# Lecture notes: a nanobody on RraB

The target is the bacterial ribonuclease E inhibitor RraB.

Target sequence: MIERSKLVDMFAGIRQNTQWAIDGPMLWGYFFVDPNRDKLEGLGGLLAEKGYRVVEIRRDDDAPIFWLHVEKVEIHDVDSLEKRNNELYDLAERLSIQTYDGMDVGPVPEQ

Starting nanobody, numbered sequentially: QVQLVESGGGLVQAGGSLRLSCAASGFFLFAQINRWYRQAPGKEREWVAAILETSSNQYYADSVKGRFTISRDNAKNTVYLQMNSLKPEDTAVYYCNVEIRRSWASPDEYWGQGTQVTVSA

Folding the sequences together gives this model.
């Protein structure tokens, strides 16, 4: 579980180090890890039905694992992100995915 | 700016132990995975171990399983490599690597300067 204090620090760091409008719509990414690609393909399908875009499932260059990267344009603050992390952690545990491995954020891509 | 500072290398006799440290600073997004690599003279760089940021799940190359342990102190933002039962073939420059996730761009990787480990027979 990612501690709330780390989410607070992340938002503060983004405000200090970028000109991003972090309190508005951003491109949020979410990452899952498992040694079994098929399990991640299944999870990717479920998340796609819930409005996430599957960016990729990739094999790690060295460790014997795969990464599922999904993303969504949405608005978060610390509270909503904490809730999302808890939901995704619980989803991974329920589906026997090795782990939900956290999130990332960036500007919405320009059209 | 992201910086990785390695320390703990040195000269040790076969069967001995060393603990490498990799202190990270300068990023406001979460790391995705921390890795150790090594490169002996005249050989290609090889992966040694990895640890995930969130779960602390650990992974090892077969050549070091049971002898090396990767760990992380989140309060110090430092990754360690505990190397036990060292062999002359472990002699190499050891490099710390971190992959920083960025969902809207390619993951960024950062490397330390390397620290020499020399294991004498």
């Amino acid at each position: 579980m990612i501690e709330r204090s780390k989410l607070v620090d992340m938002f503060a760091g983004i405000r200090q180090n970028t000109q991003w409008a972090i309190d508005g719509p951003m491109l949020w990414g979410y990452f899952f890890v498992d040694p079994n690609r098929d399990k991640l393909e299944g999870l990717g399908g479920l998340l796609a039905e819930k409005g996430y875009r599957v960016v990729e499932i990739r094999r790690d260059d060295d460790a014997p694992i795969f990464w599922l990267h999904v993303e969504k344009v949405e608005i978060h603050d610390v509270d909503s992100l904490e809730k999302r992390n808890n939901e995704l952690y619980d989803l991974a545990e329920r589906l026997s995915i090795q782990t939900y491995d956290g999130m990332d954020v960036g500007p919405v891509p320009e059209q | 700016q992201v910086q990785l500072v390695e320390s703990g290398g040195g000269l040790v006799q076969a069967g001995g132990s060393l603990r490498l440290s990799c202190a990270a600073s300068g990023f406001f997004l979460f790391a995705q995975i921390n890795r150790w690599y090594r490169q002996a003279p005249g050989k290609e760089r090889e992966w040694v171990a990895a640890i995930l940021e969130t779960s602390s799940n650990q992974y090892y190359a077969d050549s070091v399983k049971g002898r090396f342990t990767i760990s992380r102190d989140n309060a110090k933002n430092t990754v360690y490599l505990q190397m036990n039962s060292l062999k002359p073939e472990d002699t190499a420059v050891y490099y710390c690597n971190v992959e920083i996730r960025r969902s809207w761009a390619s993951p960024d990787e950062y490397w330390g300067q390397g620290t020499q480990v020399t294991v004498s027979a």

Every structure and every binding outcome in these notes is computed; none has been measured.

## CDR1 and its neighbours

Step 1 makes F28I/Q32S, both in CDR1. In the starting design, the binder's F28 lies against G13, I14, N17 and T18 of the target, while Q32 hydrogen-bonds to the target's R58 and rests on W67. The variant ranks about the same as the starting design, which stays the working design. I28 finds no lasting partner, S32 only grazes D101, and neighbouring L29 loses I14. These losses would suggest a penalty, so the contacts don't explain the result.

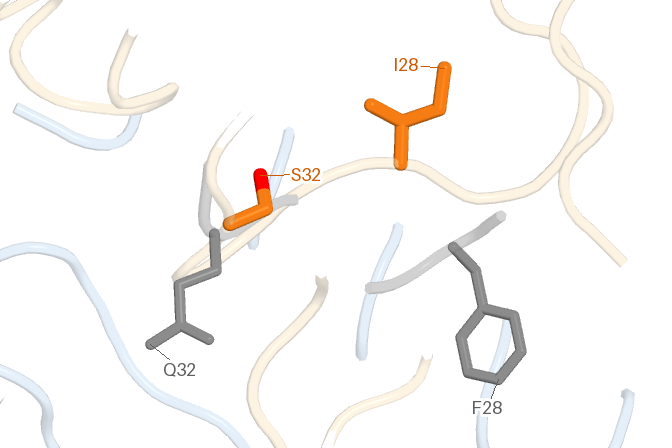
Close-up of F28I/Q32S, with the old side chains in gray and the new ones in orange; no target residue is close enough to be drawn in blue. Here and below, any dashes link polar atoms that lie close in one sampled model; some don't hold up in repeat predictions, and the text doesn't count them.

Step 2 pairs F28V in CDR1 with Y59F in CDR2. F28 has the contacts just described. Y59 packs against the target's A63, P64 and I65, and its side chain hydrogen-bonds to Q98. The pair is predicted to destabilize the complex, and neither substitution is kept. V28 has no stable contact, whereas F59 still covers A63, P64 and I65 but gives up the bond to Q98. Phenylalanine lacks tyrosine's hydroxyl, which may account for part of the loss, though the two changes can't be separated.

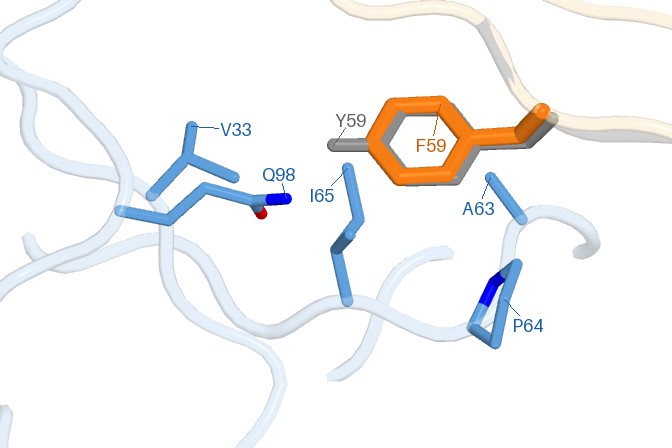
Close-up of Y59F, with V33, A63, P64, I65 and Q98 of the target.

Step 3 combines T54V in CDR2 with W104N in CDR3. T54 touches the target's I2 and D101, and its side chain hydrogen-bonds to the backbone of D101. W104 sits against W20, V105, G106 and P107. This variant ranks better than the starting design, so V54 and N104 both enter the working design. V54 keeps I2 and D101 and adds G102; N104 moves to L27 and hydrogen-bonds to R53. A polar asparagine suits a partner like R53, which may help, but the gain belongs to the pair.

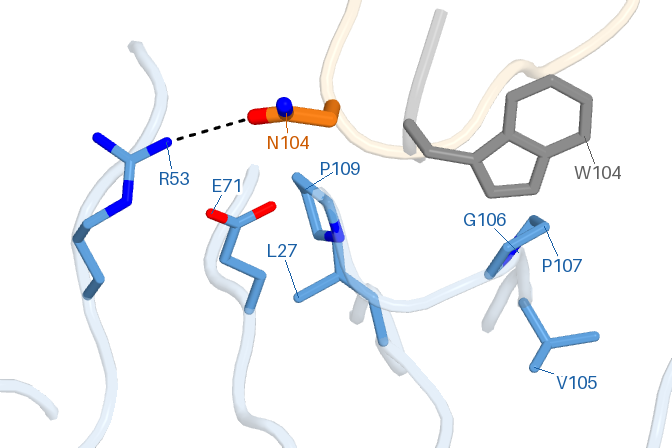
Close-up of W104N, with L27, R53, E71, V105, G106, P107 and P109 of the target.

Step 4 applies F27T/F30Q in CDR1. F27 touches the target's N17, and F30 nestles among I2, K6, M10 and M103. The result is a predicted loss, and the working design is unchanged. T27 makes no lasting contact, and Q30 merely skims M103 and D104. Polar glutamine is probably a poor substitute for an aromatic ring beside I2 and the two methionines.

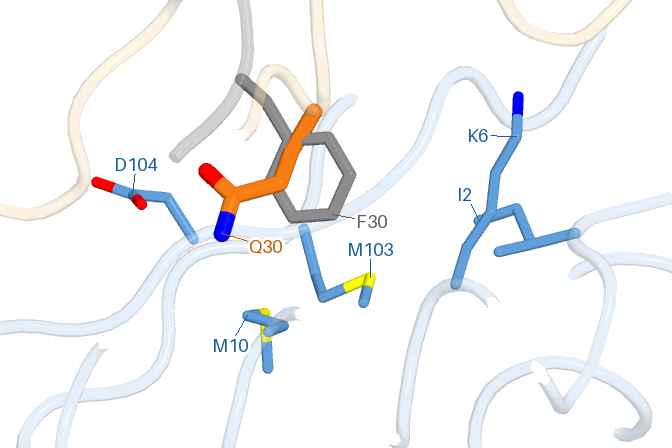
Close-up of F30Q, with I2, K6, M10, M103 and D104 of the target.

Step 5 takes F27I in CDR1 with R101M in CDR3. F27 again starts on N17. R101 packs against the target's F31 and D104, forms a salt bridge with D101, and uses its side chain to hydrogen-bond to the backbone of D101. The prediction barely moves, and neither change is adopted. I27 loses its contact, while M101 turns to F31 and W67. Nonpolar packing on those aromatic residues may offset the lost charge pairing.

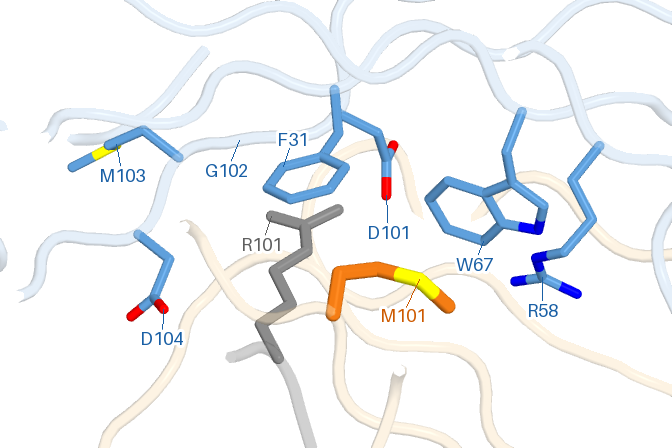
Close-up of R101M, with F31, R58, W67, D101, G102, M103 and D104 of the target.

## The CDR2 face

Step 6 brings together L29V in CDR1 and Y59S in CDR2. L29 touches the target's I14; Y59 holds A63, P64, I65 and Q98 as before. The pair ranks far worse, and the working design stands. V29 actually picks up M10 and D104, but S59 keeps only P64. Serine is probably too small to replace the tyrosine ring, although the step doesn't isolate it.

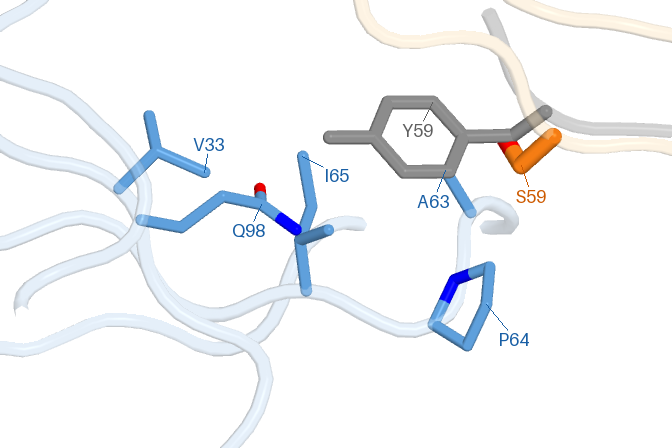
Close-up of Y59S, with V33, A63, P64, I65 and Q98 of the target.

Step 7 changes two nonpolar residues, I33V in CDR1 and L52I in CDR2. I33 rests on the target's W67, and L52 on V33, W67 and D101. The combination is predicted to destabilize the complex strongly, so both residues revert. Binder V33 loses its hold on W67, I52 keeps only W67, and Q32 also comes away from that tryptophan. The smaller valine may leave W67 less well covered, but the share of each change is unknown.

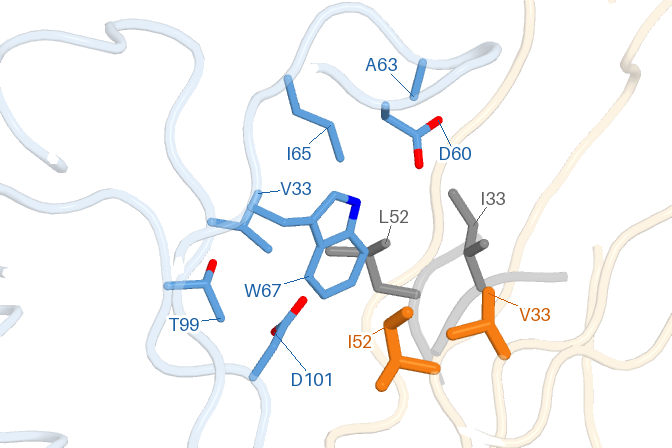
Close-up of I33V/L52I, with V33, D60, A63, I65, W67, T99 and D101 of the target.

Step 8 tries F30L in CDR1 and S55D in CDR2. F30 has the surroundings seen in step 4. S55 touches the target's T99 and hydrogen-bonds to D101 through both its backbone and its side chain. A predicted loss follows, and the working design carries on without them. L30 retains K6 and M103 but not I2 or M10; D55 retains T99 but neither bond to D101. Putting a negative charge near D101 is likely unfavorable, though F30L may contribute too.

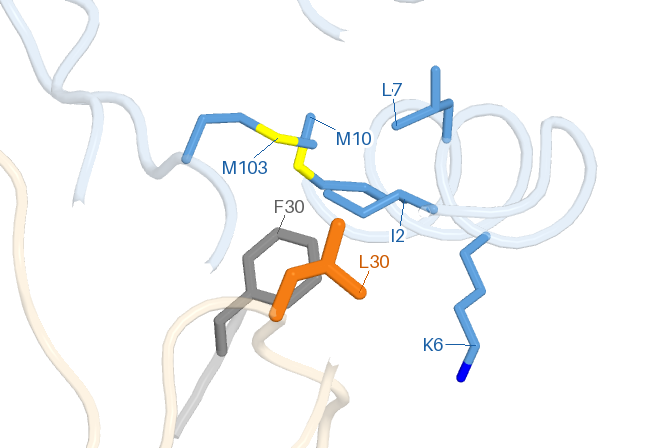
Close-up of F30L, with I2, K6, L7, M10 and M103 of the target.

Step 9 joins L52I and Y59R, both in CDR2. L52 contacts the target's V33, W67 and D101, and Y59 has its usual set of A63, P64, I65 and Q98. The variant ranks worse and is set aside. The whole binder shifts in the model: R59 packs on V33 and I65 and forms a salt bridge with D101, while the binder's R35 trades D60 for D62. The new charge pairs apparently don't make up for what the tyrosine provided, but the shift makes any single cause hard to name.

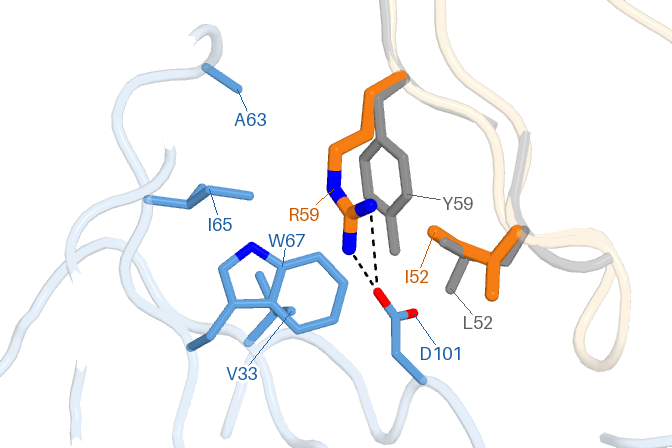
Close-up of L52I/Y59R, with V33, A63, I65, W67 and D101 of the target.

## CDR1 and CDR3 together

Step 10 returns to CDR1 with L29R/Q32S. L29 touches the target's I14, and Q32 lies on F31 and W67. The outcome is essentially level with the working design, which stays in place. R29 has no settled partner, S32 only brushes W67 and D101, and the binder's R101 loses its pairing with D101. The contacts don't show why these losses come at no predicted cost.

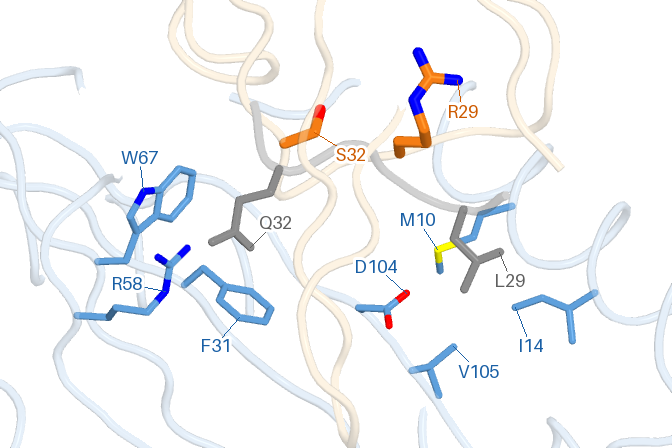
Close-up of L29R/Q32S, with M10, I14, F31, R58, W67, D104 and V105 of the target.

Step 11 links Y59G in CDR2 to N104F in CDR3. Y59 covers the target's A63, P64 and I65 and bonds to Q98; N104 touches L27 and hydrogen-bonds to R53. This is a large predicted loss, and nothing is carried forward. G59 touches nothing, while F104 reaches L27, G106 and P107. Glycine has no side chain to fill the tyrosine's place, a likely part of the cost even though F104 gains packing.

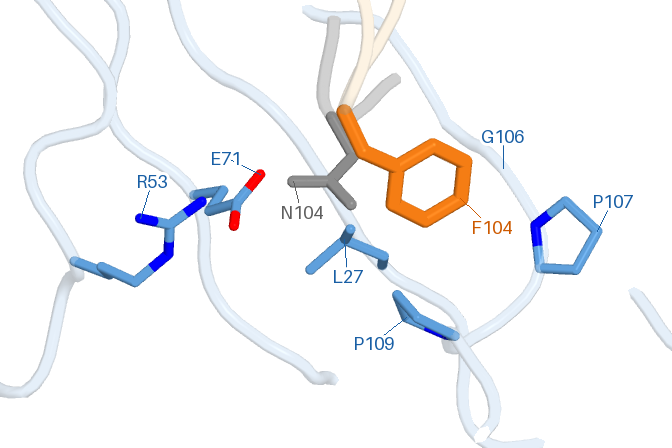
Close-up of N104F, with L27, R53, E71, G106, P107 and P109 of the target.

Step 12 replaces two arginines, R35S in CDR1 and R101N in CDR3. R35 forms a salt bridge with the target's D60; R101 packs on F31 and D104 and pairs with D101. The complex is predicted to be destabilized, and both arginines stay. S35 makes no lasting contact and N101 scarcely meets D104, although the binder's S103 gains hydrogen bonds to D104 and to the backbone of G29. Serine has no charge to pair with D60, a plausible source of some of the loss.

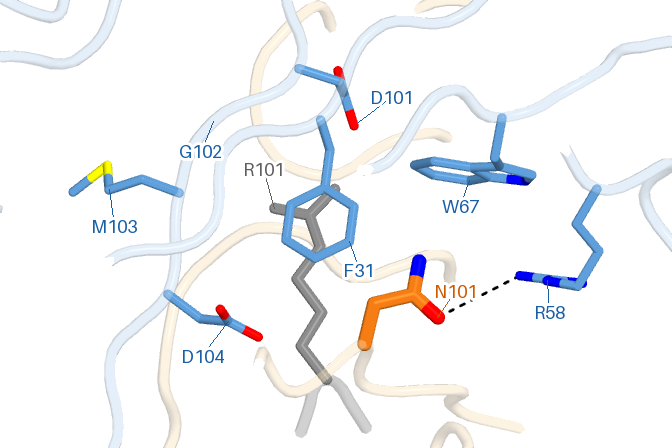
Close-up of R101N, with F31, R58, W67, D101, G102, M103 and D104 of the target.

Step 13 makes R101F/P107I in CDR3. R101 has the contacts listed in step 12, and P107 lightly touches the target's R58. The new variant ranks better, so F101 and I107 join V54 and N104 in the working design. F101 lies against F31 and W67, I107 packs on R58, and the binder's R102 reaches D104. An aromatic side chain plausibly suits the F31 and W67 surface. M101 touched the same two residues without a predicted gain, however, so I107 may matter as well.

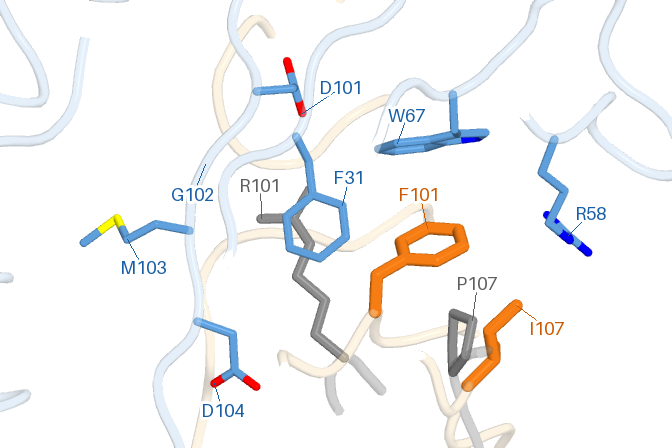
Close-up of R101F/P107I, with F31, R58, W67, D101, G102, M103 and D104 of the target.

## CDR2 beside the CDR3 loop

Step 14 sets Q32S in CDR1 alongside N57I in CDR2. Q32 now only skims the target's W67 and D101, while N57 packs on Q98 and hydrogen-bonds to it. No real change is predicted, and the working design remains. S32 skims the same residues, and I57 packs on Q98 and T99. That extra nonpolar packing may balance the lost hydrogen bond.

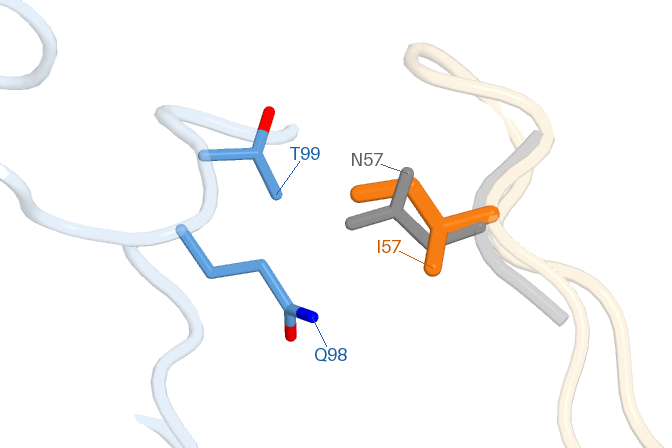
Close-up of N57I, with Q98 and T99 of the target.

Step 15 couples L29R in CDR1 with L52W in CDR2. L29 has only a slight contact with the target's D104; L52 sits on V33, W67 and D101. The pair ranks far worse and is dropped. The model can't place this variant reliably, so there are no new contacts to interpret. L29R came at no predicted cost in step 10, on an earlier working design, which points toward W52: tryptophan may be too bulky for the leucine's place.

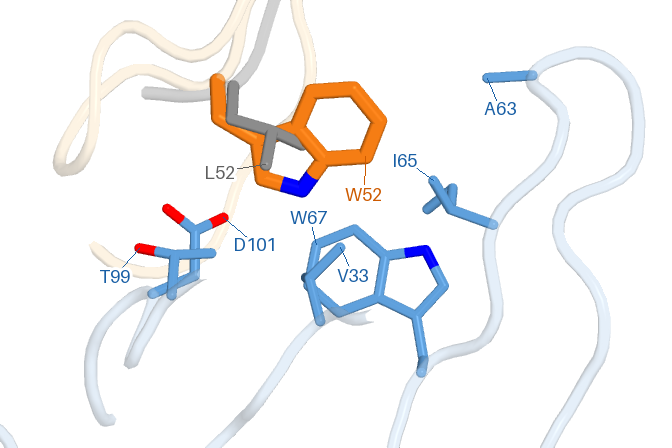
Close-up of L52W, with V33, A63, I65, W67, T99 and D101 of the target.

Step 16 makes E53Q/N57M in CDR2. E53 just meets the target's D101, and N57 packs on and hydrogen-bonds to Q98. The ranking is about the same, so neither is adopted. Q53 still just meets D101, and M57 keeps its packing on Q98 without the hydrogen bond. As with I57, packing at this position may be enough.

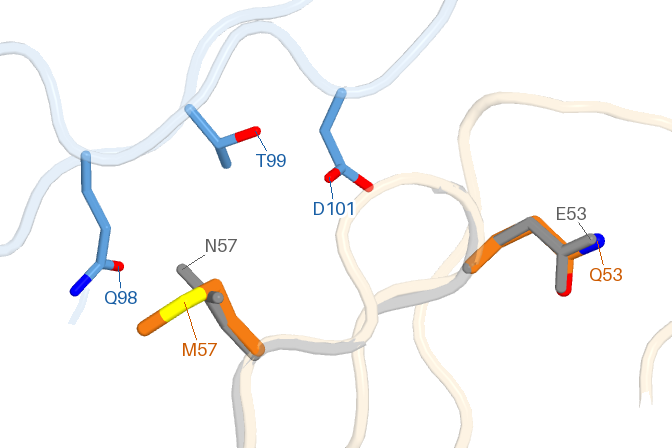
Close-up of E53Q/N57M, with Q98, T99 and D101 of the target.

Step 17 unites Y59T in CDR2 and S103H in CDR3. Y59 packs on the target's A63, P64, I65 and Q98 and hydrogen-bonds to Q98. S103 touches D104 and V105, with a backbone hydrogen bond to D104 and a side-chain one to the backbone of G106. The variant ranks worse, and the working design is kept. T59 holds on to P64 alone; H103 keeps the D104 bond and packs on G106 but loses the bond there. Threonine's small side chain probably can't cover what the tyrosine did, though S103H may also count.

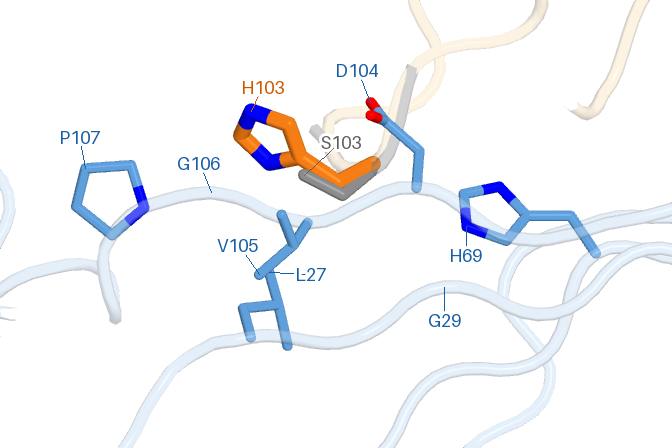
Close-up of S103H, with L27, G29, H69, D104, V105, G106 and P107 of the target.

Step 18 applies L52K/Y59M in CDR2. L52 lies against the target's V33, W67 and D101, and Y59 has the contacts given in step 17. A strong predicted destabilization results, and both substitutions are rejected. Again the model gives no dependable placement, so no contacts can be compared. Charged lysine is likely a poor match for V33 and W67, but Y59M could be equally responsible.

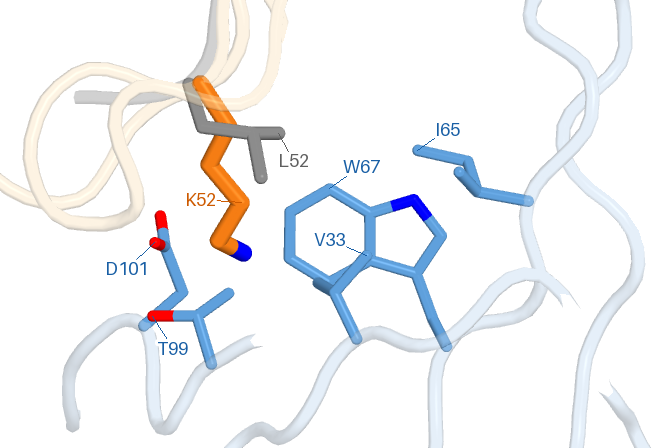
Close-up of L52K, with the variant laid onto the earlier design's pose and V33, I65, W67, T99 and D101 of the target.

The best design overall is the one from step 13. It carries T54V/W104N/R101F/P107I and is predicted to bind better than the starting nanobody.

Final sequence: QVQLVESGGGLVQAGGSLRLSCAASGFFLFAQINRWYRQAPGKEREWVAAILEVSSNQYYADSVKGRFTISRDNAKNTVYLQMNSLKPEDTAVYYCNVEIFRSNASIDEYWGQGTQVTVSA

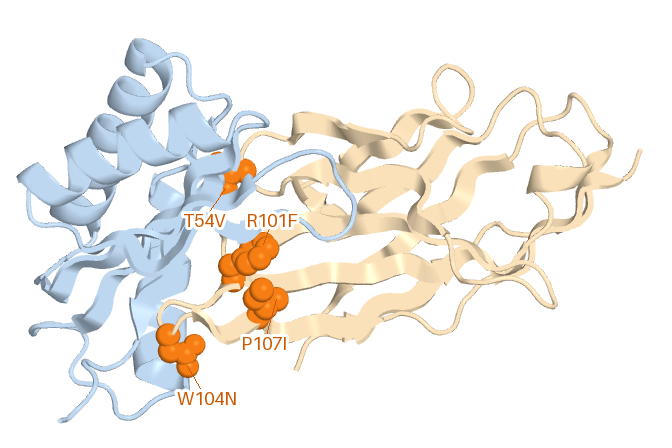
The whole final complex, with the target in pale blue, the binder in pale orange and the side chains that differ from the start as orange spheres.

## What this target wants from a binder

The predictions favor keeping Y59. All six replacements (F, S, R, G, T and M) came in variants that ranked worse or far worse, always with a second change. A ring that packs on A63, P64 and I65 and also bonds to Q98 is the safest choice.

They also favor leucine at 52, facing V33 and W67: isoleucine, tryptophan and lysine all appeared in losing pairs. Phenylalanine at 30 suits the patch formed by I2, K6, M10 and M103, since glutamine and leucine both accompanied losses. I33 on W67 and R35 opposite D60 look worth keeping, each on the evidence of one paired trial.

At 101, a large nonpolar side chain facing F31 and W67 appears to suit the site better than a small polar one. Phenylalanine came with a gain, methionine with no change and asparagine with a loss. Valine at 54, asparagine at 104 and isoleucine at 107 also belong to the best design, but their separate contributions are unknown.

Positions 32 and 57 look tolerant: serine at 32, and isoleucine or methionine at 57, left the ranking about the same. What to avoid is trimming or charging position 59, changing the shape or charge of 52, and, more tentatively, adding a negative charge at 55 near D101.